The surface this binder covers has an exposed strand edge, a neighboring patch of aromatic and acidic side chains, and a C-terminal helix rich in aromatic rings. It belongs to a polymerase beta nucleotidyltransferase domain-containing protein from Leptonema.

Target sequence: MTEGKTFVPSPEQFQHLLPVLRSVWPVATELRGAVVFGSRAKFADQRRNADWDVGAIYAGEPPQLEVPENWDLFLWSEERWQAGFALQVEIAKHGVILFDPDGIIEERFAMIREKILPFWGGYLKRF

Starting binder, a 72-residue minibinder: PSFVRRHGEPSALAEALARASPEGRRRALRELRELEELGGREFLGYADDPERFRREILTDFLITLEYRESRA

The binder's short N-terminal strand pairs with target residues W71 to L75. Its second and third helices cover the target's W120 and Y123, while its fourth reaches from target F37 and D53 across to F127. All structures and outcomes here are computed predictions, not measurements. Each variant is built on the best design so far, the working design, and compared with it.

The first variant combines S2N, R5Q and F61L, and predicted binding is greatly reduced. In the starting binder, S2 hydrogen-bonds to the target backbone at P68 and N70, R5 forms a salt bridge with target D72, and F61 rests against target F127. Glutamine gives up the charge and leucine the ring, but the complex cannot be modelled reliably, so the responsible substitution is unknown.

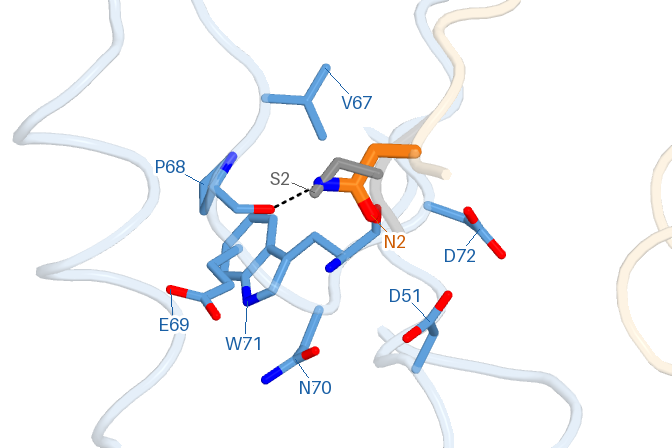
S2N near target V67, P68 and N70, with the old side chain in gray, the new one in orange and target residues in blue. The close-ups each come from a single predicted structure, whose polar contacts are dashed; some don't hold up in repeat predictions, and the text doesn't count them.

L35V, in the binder's second helix, is computed to be strongly favorable. Valine touches the same target rings as leucine, W120 and Y123. Nearby, binder E34 gains contact with Y123 and binder F43 with target F119, although binder E31 loses its salt bridge to target R126. The shorter side chain may let the helices settle better against this aromatic face. L35V joins the working design.

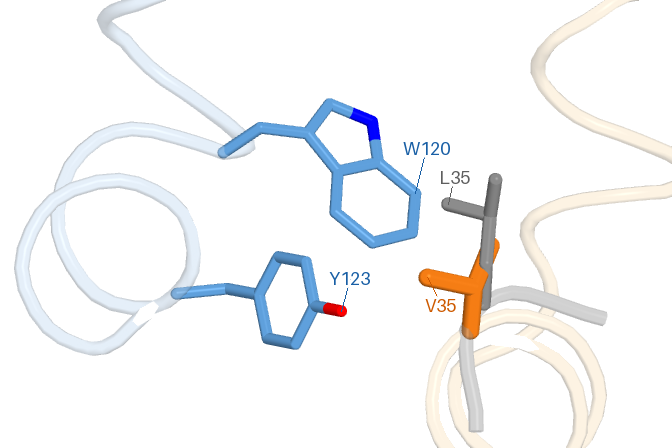
L35V beside target W120 and Y123.

With F3N, R5F and F43N together, the variant is far inferior by the score. Binder F3 and R5 pair with the target strand through their backbones, and F43, in the third helix, lies against target I116, F119 and W120. The substitutions remove both a charged partner for target D72 and a large hydrophobic group. No dependable binding arrangement emerges to show which matters.

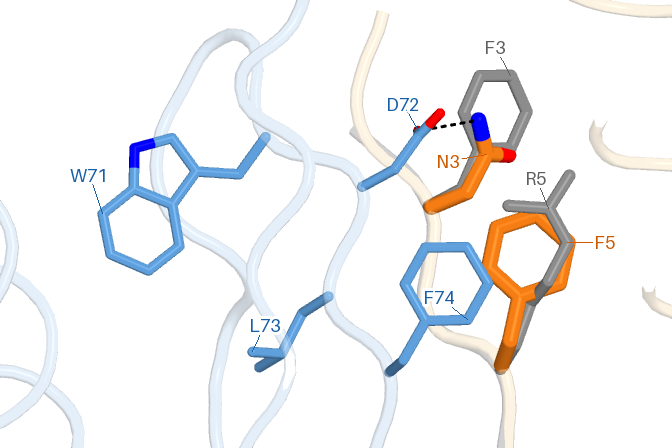
R5F and F3N along target W71 to F74.

The next variant joins H7F and F43N to V35L, which restores the original leucine. Predicted binding falls sharply. Binder H7, just past the strand, made backbone hydrogen bonds with target L75 and S77; F7 lacks these and leans on target W76 and R80. Binder L35 meets target F119 and W120, while N43 only grazes F119. Weaker strand pairing and thinner cover of the aromatic helix could both contribute.

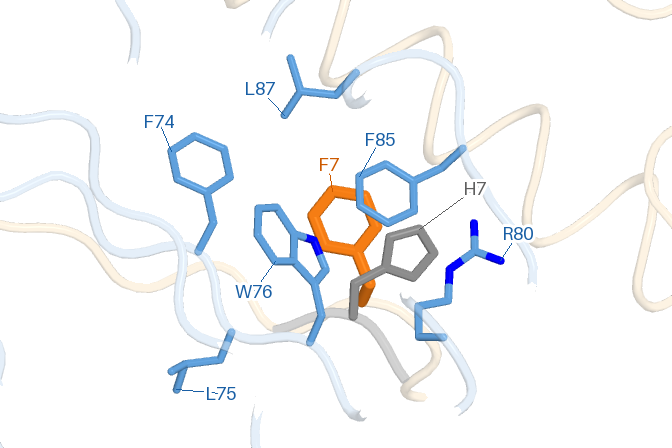
H7F among target L75, W76, R80 and F85.

L38F alone is computed to be highly unfavorable. The leucine, in the binder's second helix, fits against target W120 and Y123. A rigid phenyl ring may be too bulky there, though the modelled complex is too uncertain to show it.

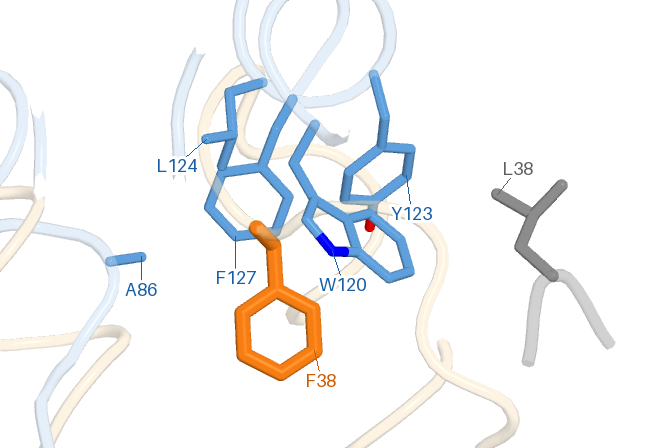
L38F near target W120 and Y123, with the variant laid onto the earlier design's pose.

Tested by itself, H7F greatly reduces predicted binding. The phenylalanine keeps the backbone hydrogen bond with target L75 and the contact with R80, and it picks up W76. It loses histidine's backbone bond to target S77 and its contact with F85. With these binder neighbors, the new ring apparently does not repay what is lost.

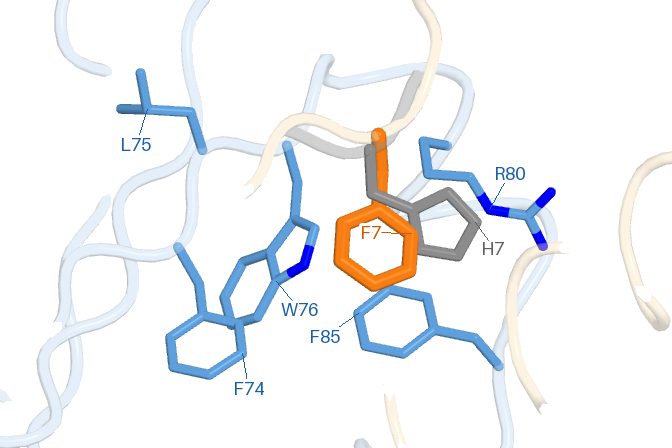
H7F next to target L75, W76, R80 and F85.

R5F on its own is also much inferior by the score. Arginine lay along target F74 while pairing its charge with D72. Phenylalanine could suit F74 but offers the aspartate no polar partner, a possible reason why this variant has no reliably predicted placement.

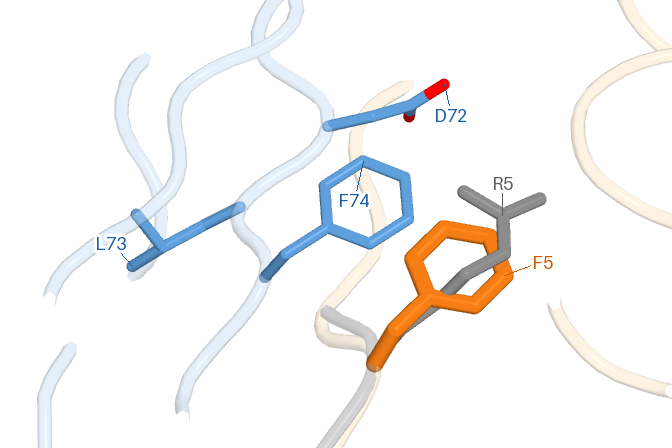
R5F opposite target D72, L73 and F74.

For F43N alone, predicted binding is reduced, plainly but not drastically. Asparagine still reaches target F119 and W120 and even hydrogen-bonds to the tryptophan, but it loses I116. A small amide is probably a poor replacement for a ring on such a hydrophobic patch.

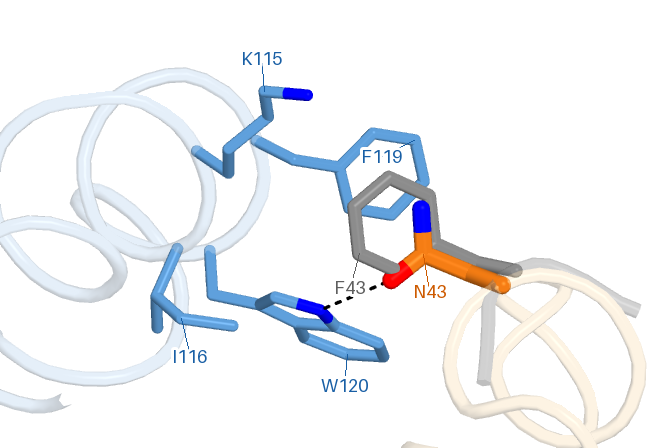
F43N near target I116, F119 and W120.

Combining R27V, V35F and R68F is computed to be very unfavorable. Binder R27 and R68 hydrogen-bond to the backbone of the target's final residues, R126 and F127 respectively, and neither replacement side chain can do that. V35F also puts a large ring against target W120 and Y123. These are only candidate causes, because the model cannot place the binder with confidence.

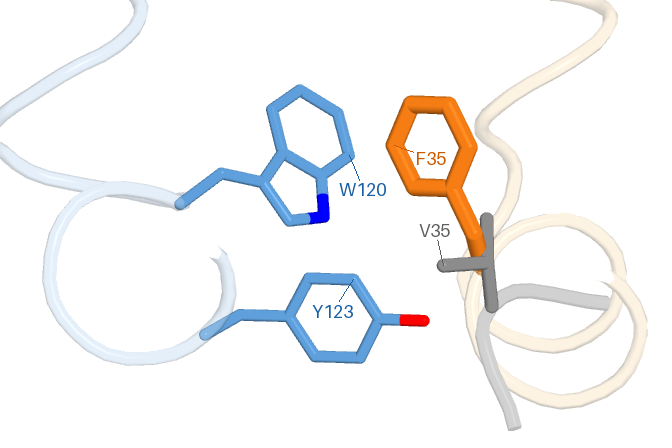
V35F facing target W120 and Y123.

A variant with R27K, F43Y and R68Y scores as far inferior. Binder K27 preserves the hydrogen bond to the target's R126 backbone. Y43 bonds to the backbone of target K115 and still touches F119, but gives up I116 and W120. Y68, in the fourth helix, bonds to target E90 in place of the F127 backbone, and neighboring binder Y67 loses its hold on target D53. The new polar contacts seem not to cover these losses, though no one substitution can be blamed.

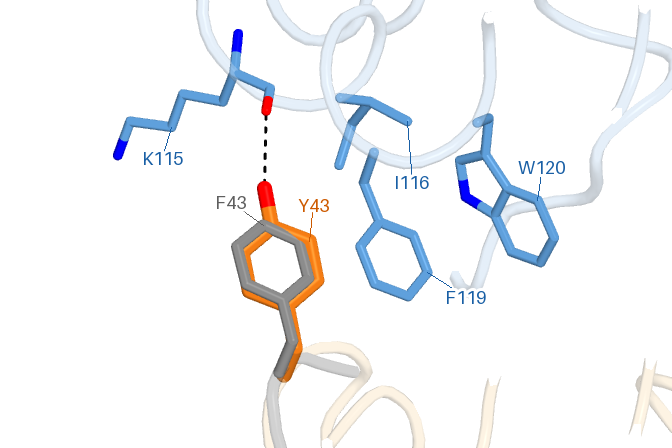
F43Y with target K115, I116, F119 and W120.

The single substitution R68M lowers predicted binding by a wide margin. Methionine lies against target E90 and F127 but cannot make arginine's hydrogen bond to the F127 backbone. With an acidic side chain and the target's chain end so close, this position probably needs a positive hydrogen-bond donor as well as length.

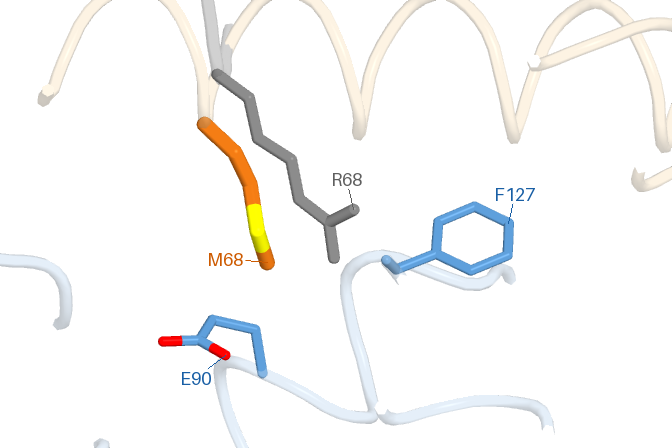
R68M beside target E90 and F127.

F3N, R5F and H7F are then combined, and the result is computed to be favorable, a plain gain. Binder N3 keeps its backbone pairing with target W71 and L73 and adds a hydrogen bond to D72. F5 keeps its own pairing with L73 and L75 and lies over D72 and F74. F7 nestles among target F74, W76 and L87, and elsewhere binder L44 meets target F85.

R5F and H7F were each very costly alone, so their effects depend on context. One reading is that N3 takes over as the polar partner of D72, freeing the two phenylalanines to gather around F74. F3N is not tested alone, and the earlier variant pairing it with R5F also carried F43N and lacked H7F, so the credit belongs to the set. All three substitutions enter the working design.

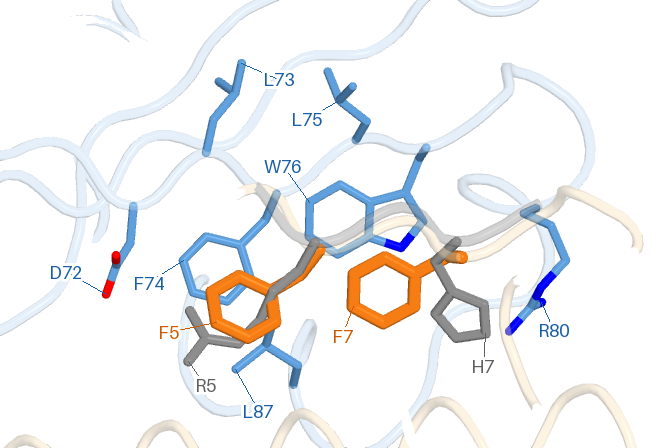
H7F and R5F against target D72, F74, W76 and L87.

With S2P, N3F and F7I, predicted binding drops steeply. Proline removes a backbone NH where binder S2 touches target V67, N3F takes away the hydrogen bond to target D72, and isoleucine replaces the ring beside target F74 and W76. The result fits the idea that the strand's side chains cooperate, but the predicted arrangement is too doubtful to confirm it.

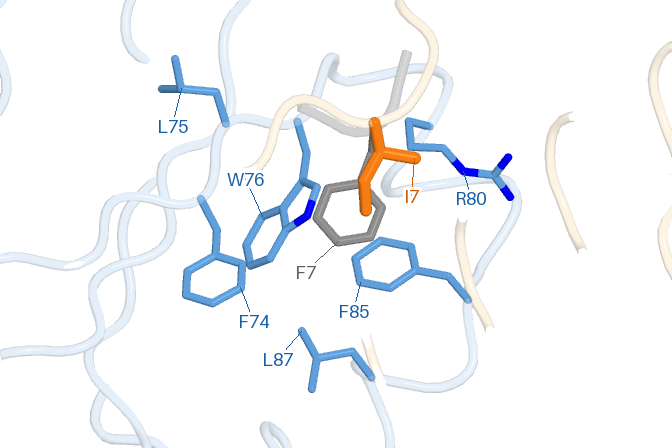
F7I near target F74, W76 and L87.

Y67R is computed to be strongly unfavorable. This tyrosine in the binder's fourth helix contacts target F37, D53 and L87. Arginine might seem a natural partner for the aspartate, yet no trustworthy complex is predicted. The hydrophobic neighbors probably suit a ring better than a charge.

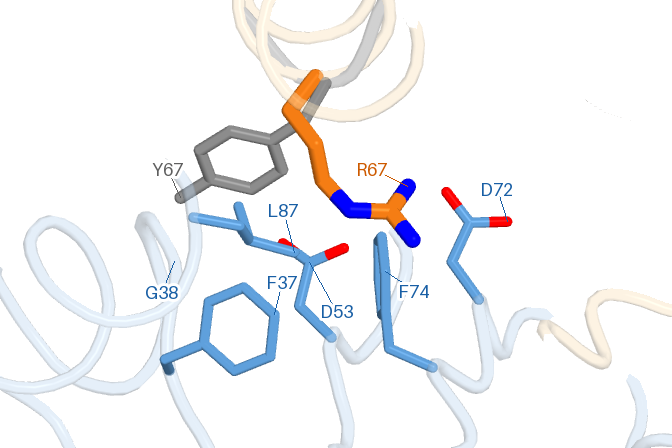
Y67R near target F37, D53 and L87, with the variant laid onto the earlier design's pose.

The combination of F5L, F7L and L44K is greatly inferior by the score. The leucines remain hydrophobic but lack the flat faces that met target F74 and W76, while lysine brings a charge to where binder L44 touched target F85. The binder's position becomes uncertain, and these effects cannot be separated.

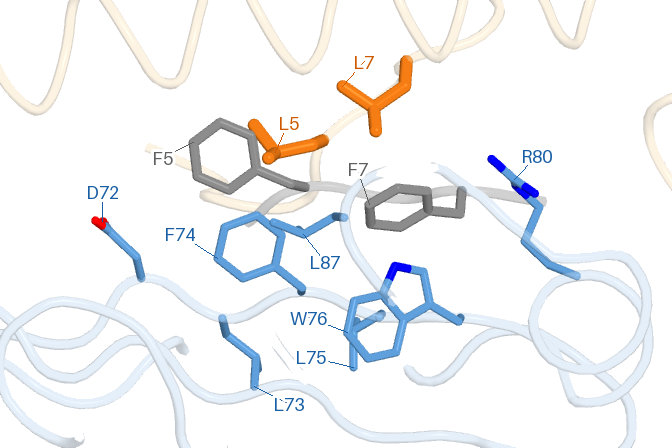
F5L and F7L along target D72, F74 and W76.

F7Y, L38M and R68Q together leave predicted binding much reduced. Binder Y7 keeps target W76 but trades F74 and L87 for R80 and F85. M38 touches target Y123 instead of W120. Q68 stays against target F127 but loses both the bond to its backbone and the salt bridge that R68 makes with target E90 in the working design. That echoes R68M, although any of these shifts could contribute.

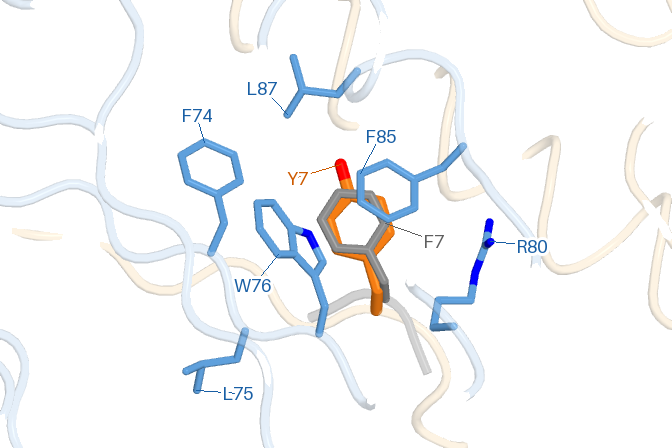
F7Y among target F74, W76, R80, F85 and L87.

L44I, in the binder's third helix, is computed to be very unfavorable. Leucine rests against target F85, and isoleucine has the same size and similar hydrophobicity. Branching closer to the backbone may disturb the helix or its fit, but without a credible model of the complex the contacts cannot explain so large an effect.

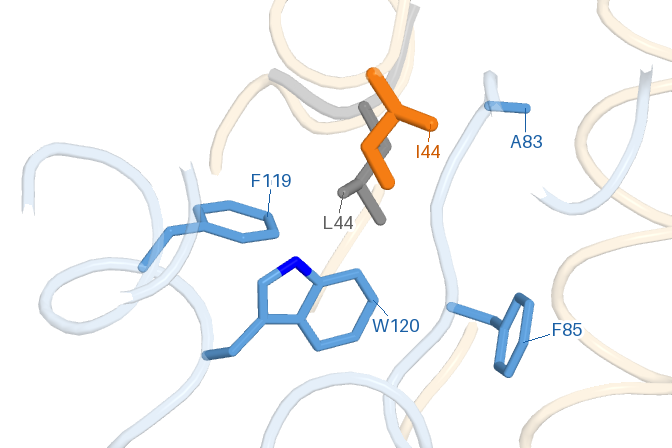
L44I beside target F85.

A variant carrying V4F, Y67F and R68Y is far inferior by the score. V4F enlarges a strand residue that sits against target V67 and L75, Y67F removes a hydroxyl near target D53, and R68Y removes the charge paired with target E90. The prediction settles on no reliable arrangement, leaving each one's share unknown.

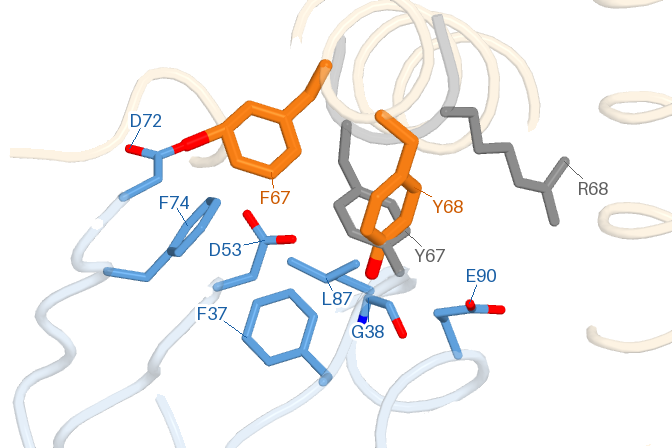
Y67F and R68Y near target F37, D53, L87 and E90.

The best design overall carries F3N, R5F, H7F and L35V. Its interface is confidently modelled, and its predicted binding is greatly improved over the start.

Final binder: PSNVFRFGEPSALAEALARASPEGRRRALRELREVEELGGREFLGYADDPERFRREILTDFLITLEYRESRA

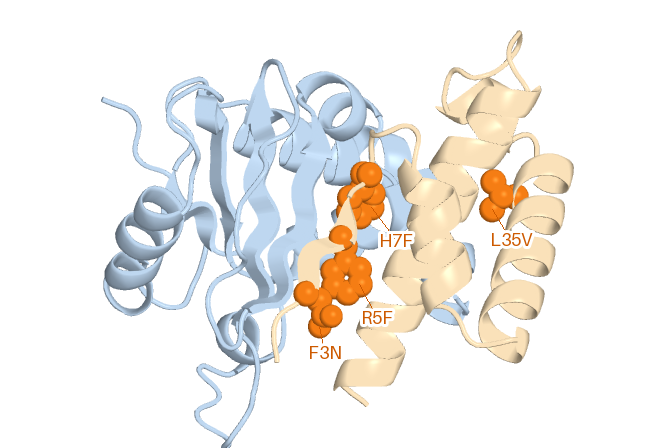
The whole final complex, with the target in pale blue, the binder in pale orange and the side chains that differ from the start as orange spheres.

For this target, the predictions favor a binder strand paired with W71 to L75, carrying N3 as a polar partner for target D72 and phenylalanines at 5 and 7 around target F74. These belong together, since either ring introduced alone is costly. Against the target's aromatic helix, they favor compact valine at binder position 35, leucine at 38 and phenylalanine at 43, with leucine at 44 on target F85. In the binder's fourth helix, they favor Y67 against target F37, D53 and L87, and R68 reaching target E90 and the F127 backbone. Binder E34, E56 and R71 add salt bridges to target R126, R80 and the D53/D72 pair respectively, though their importance is untested. The predictions argue against a bulky ring at binder position 38, a small polar group at 43, isoleucine at 44, arginine at 67 and an uncharged side chain at 68.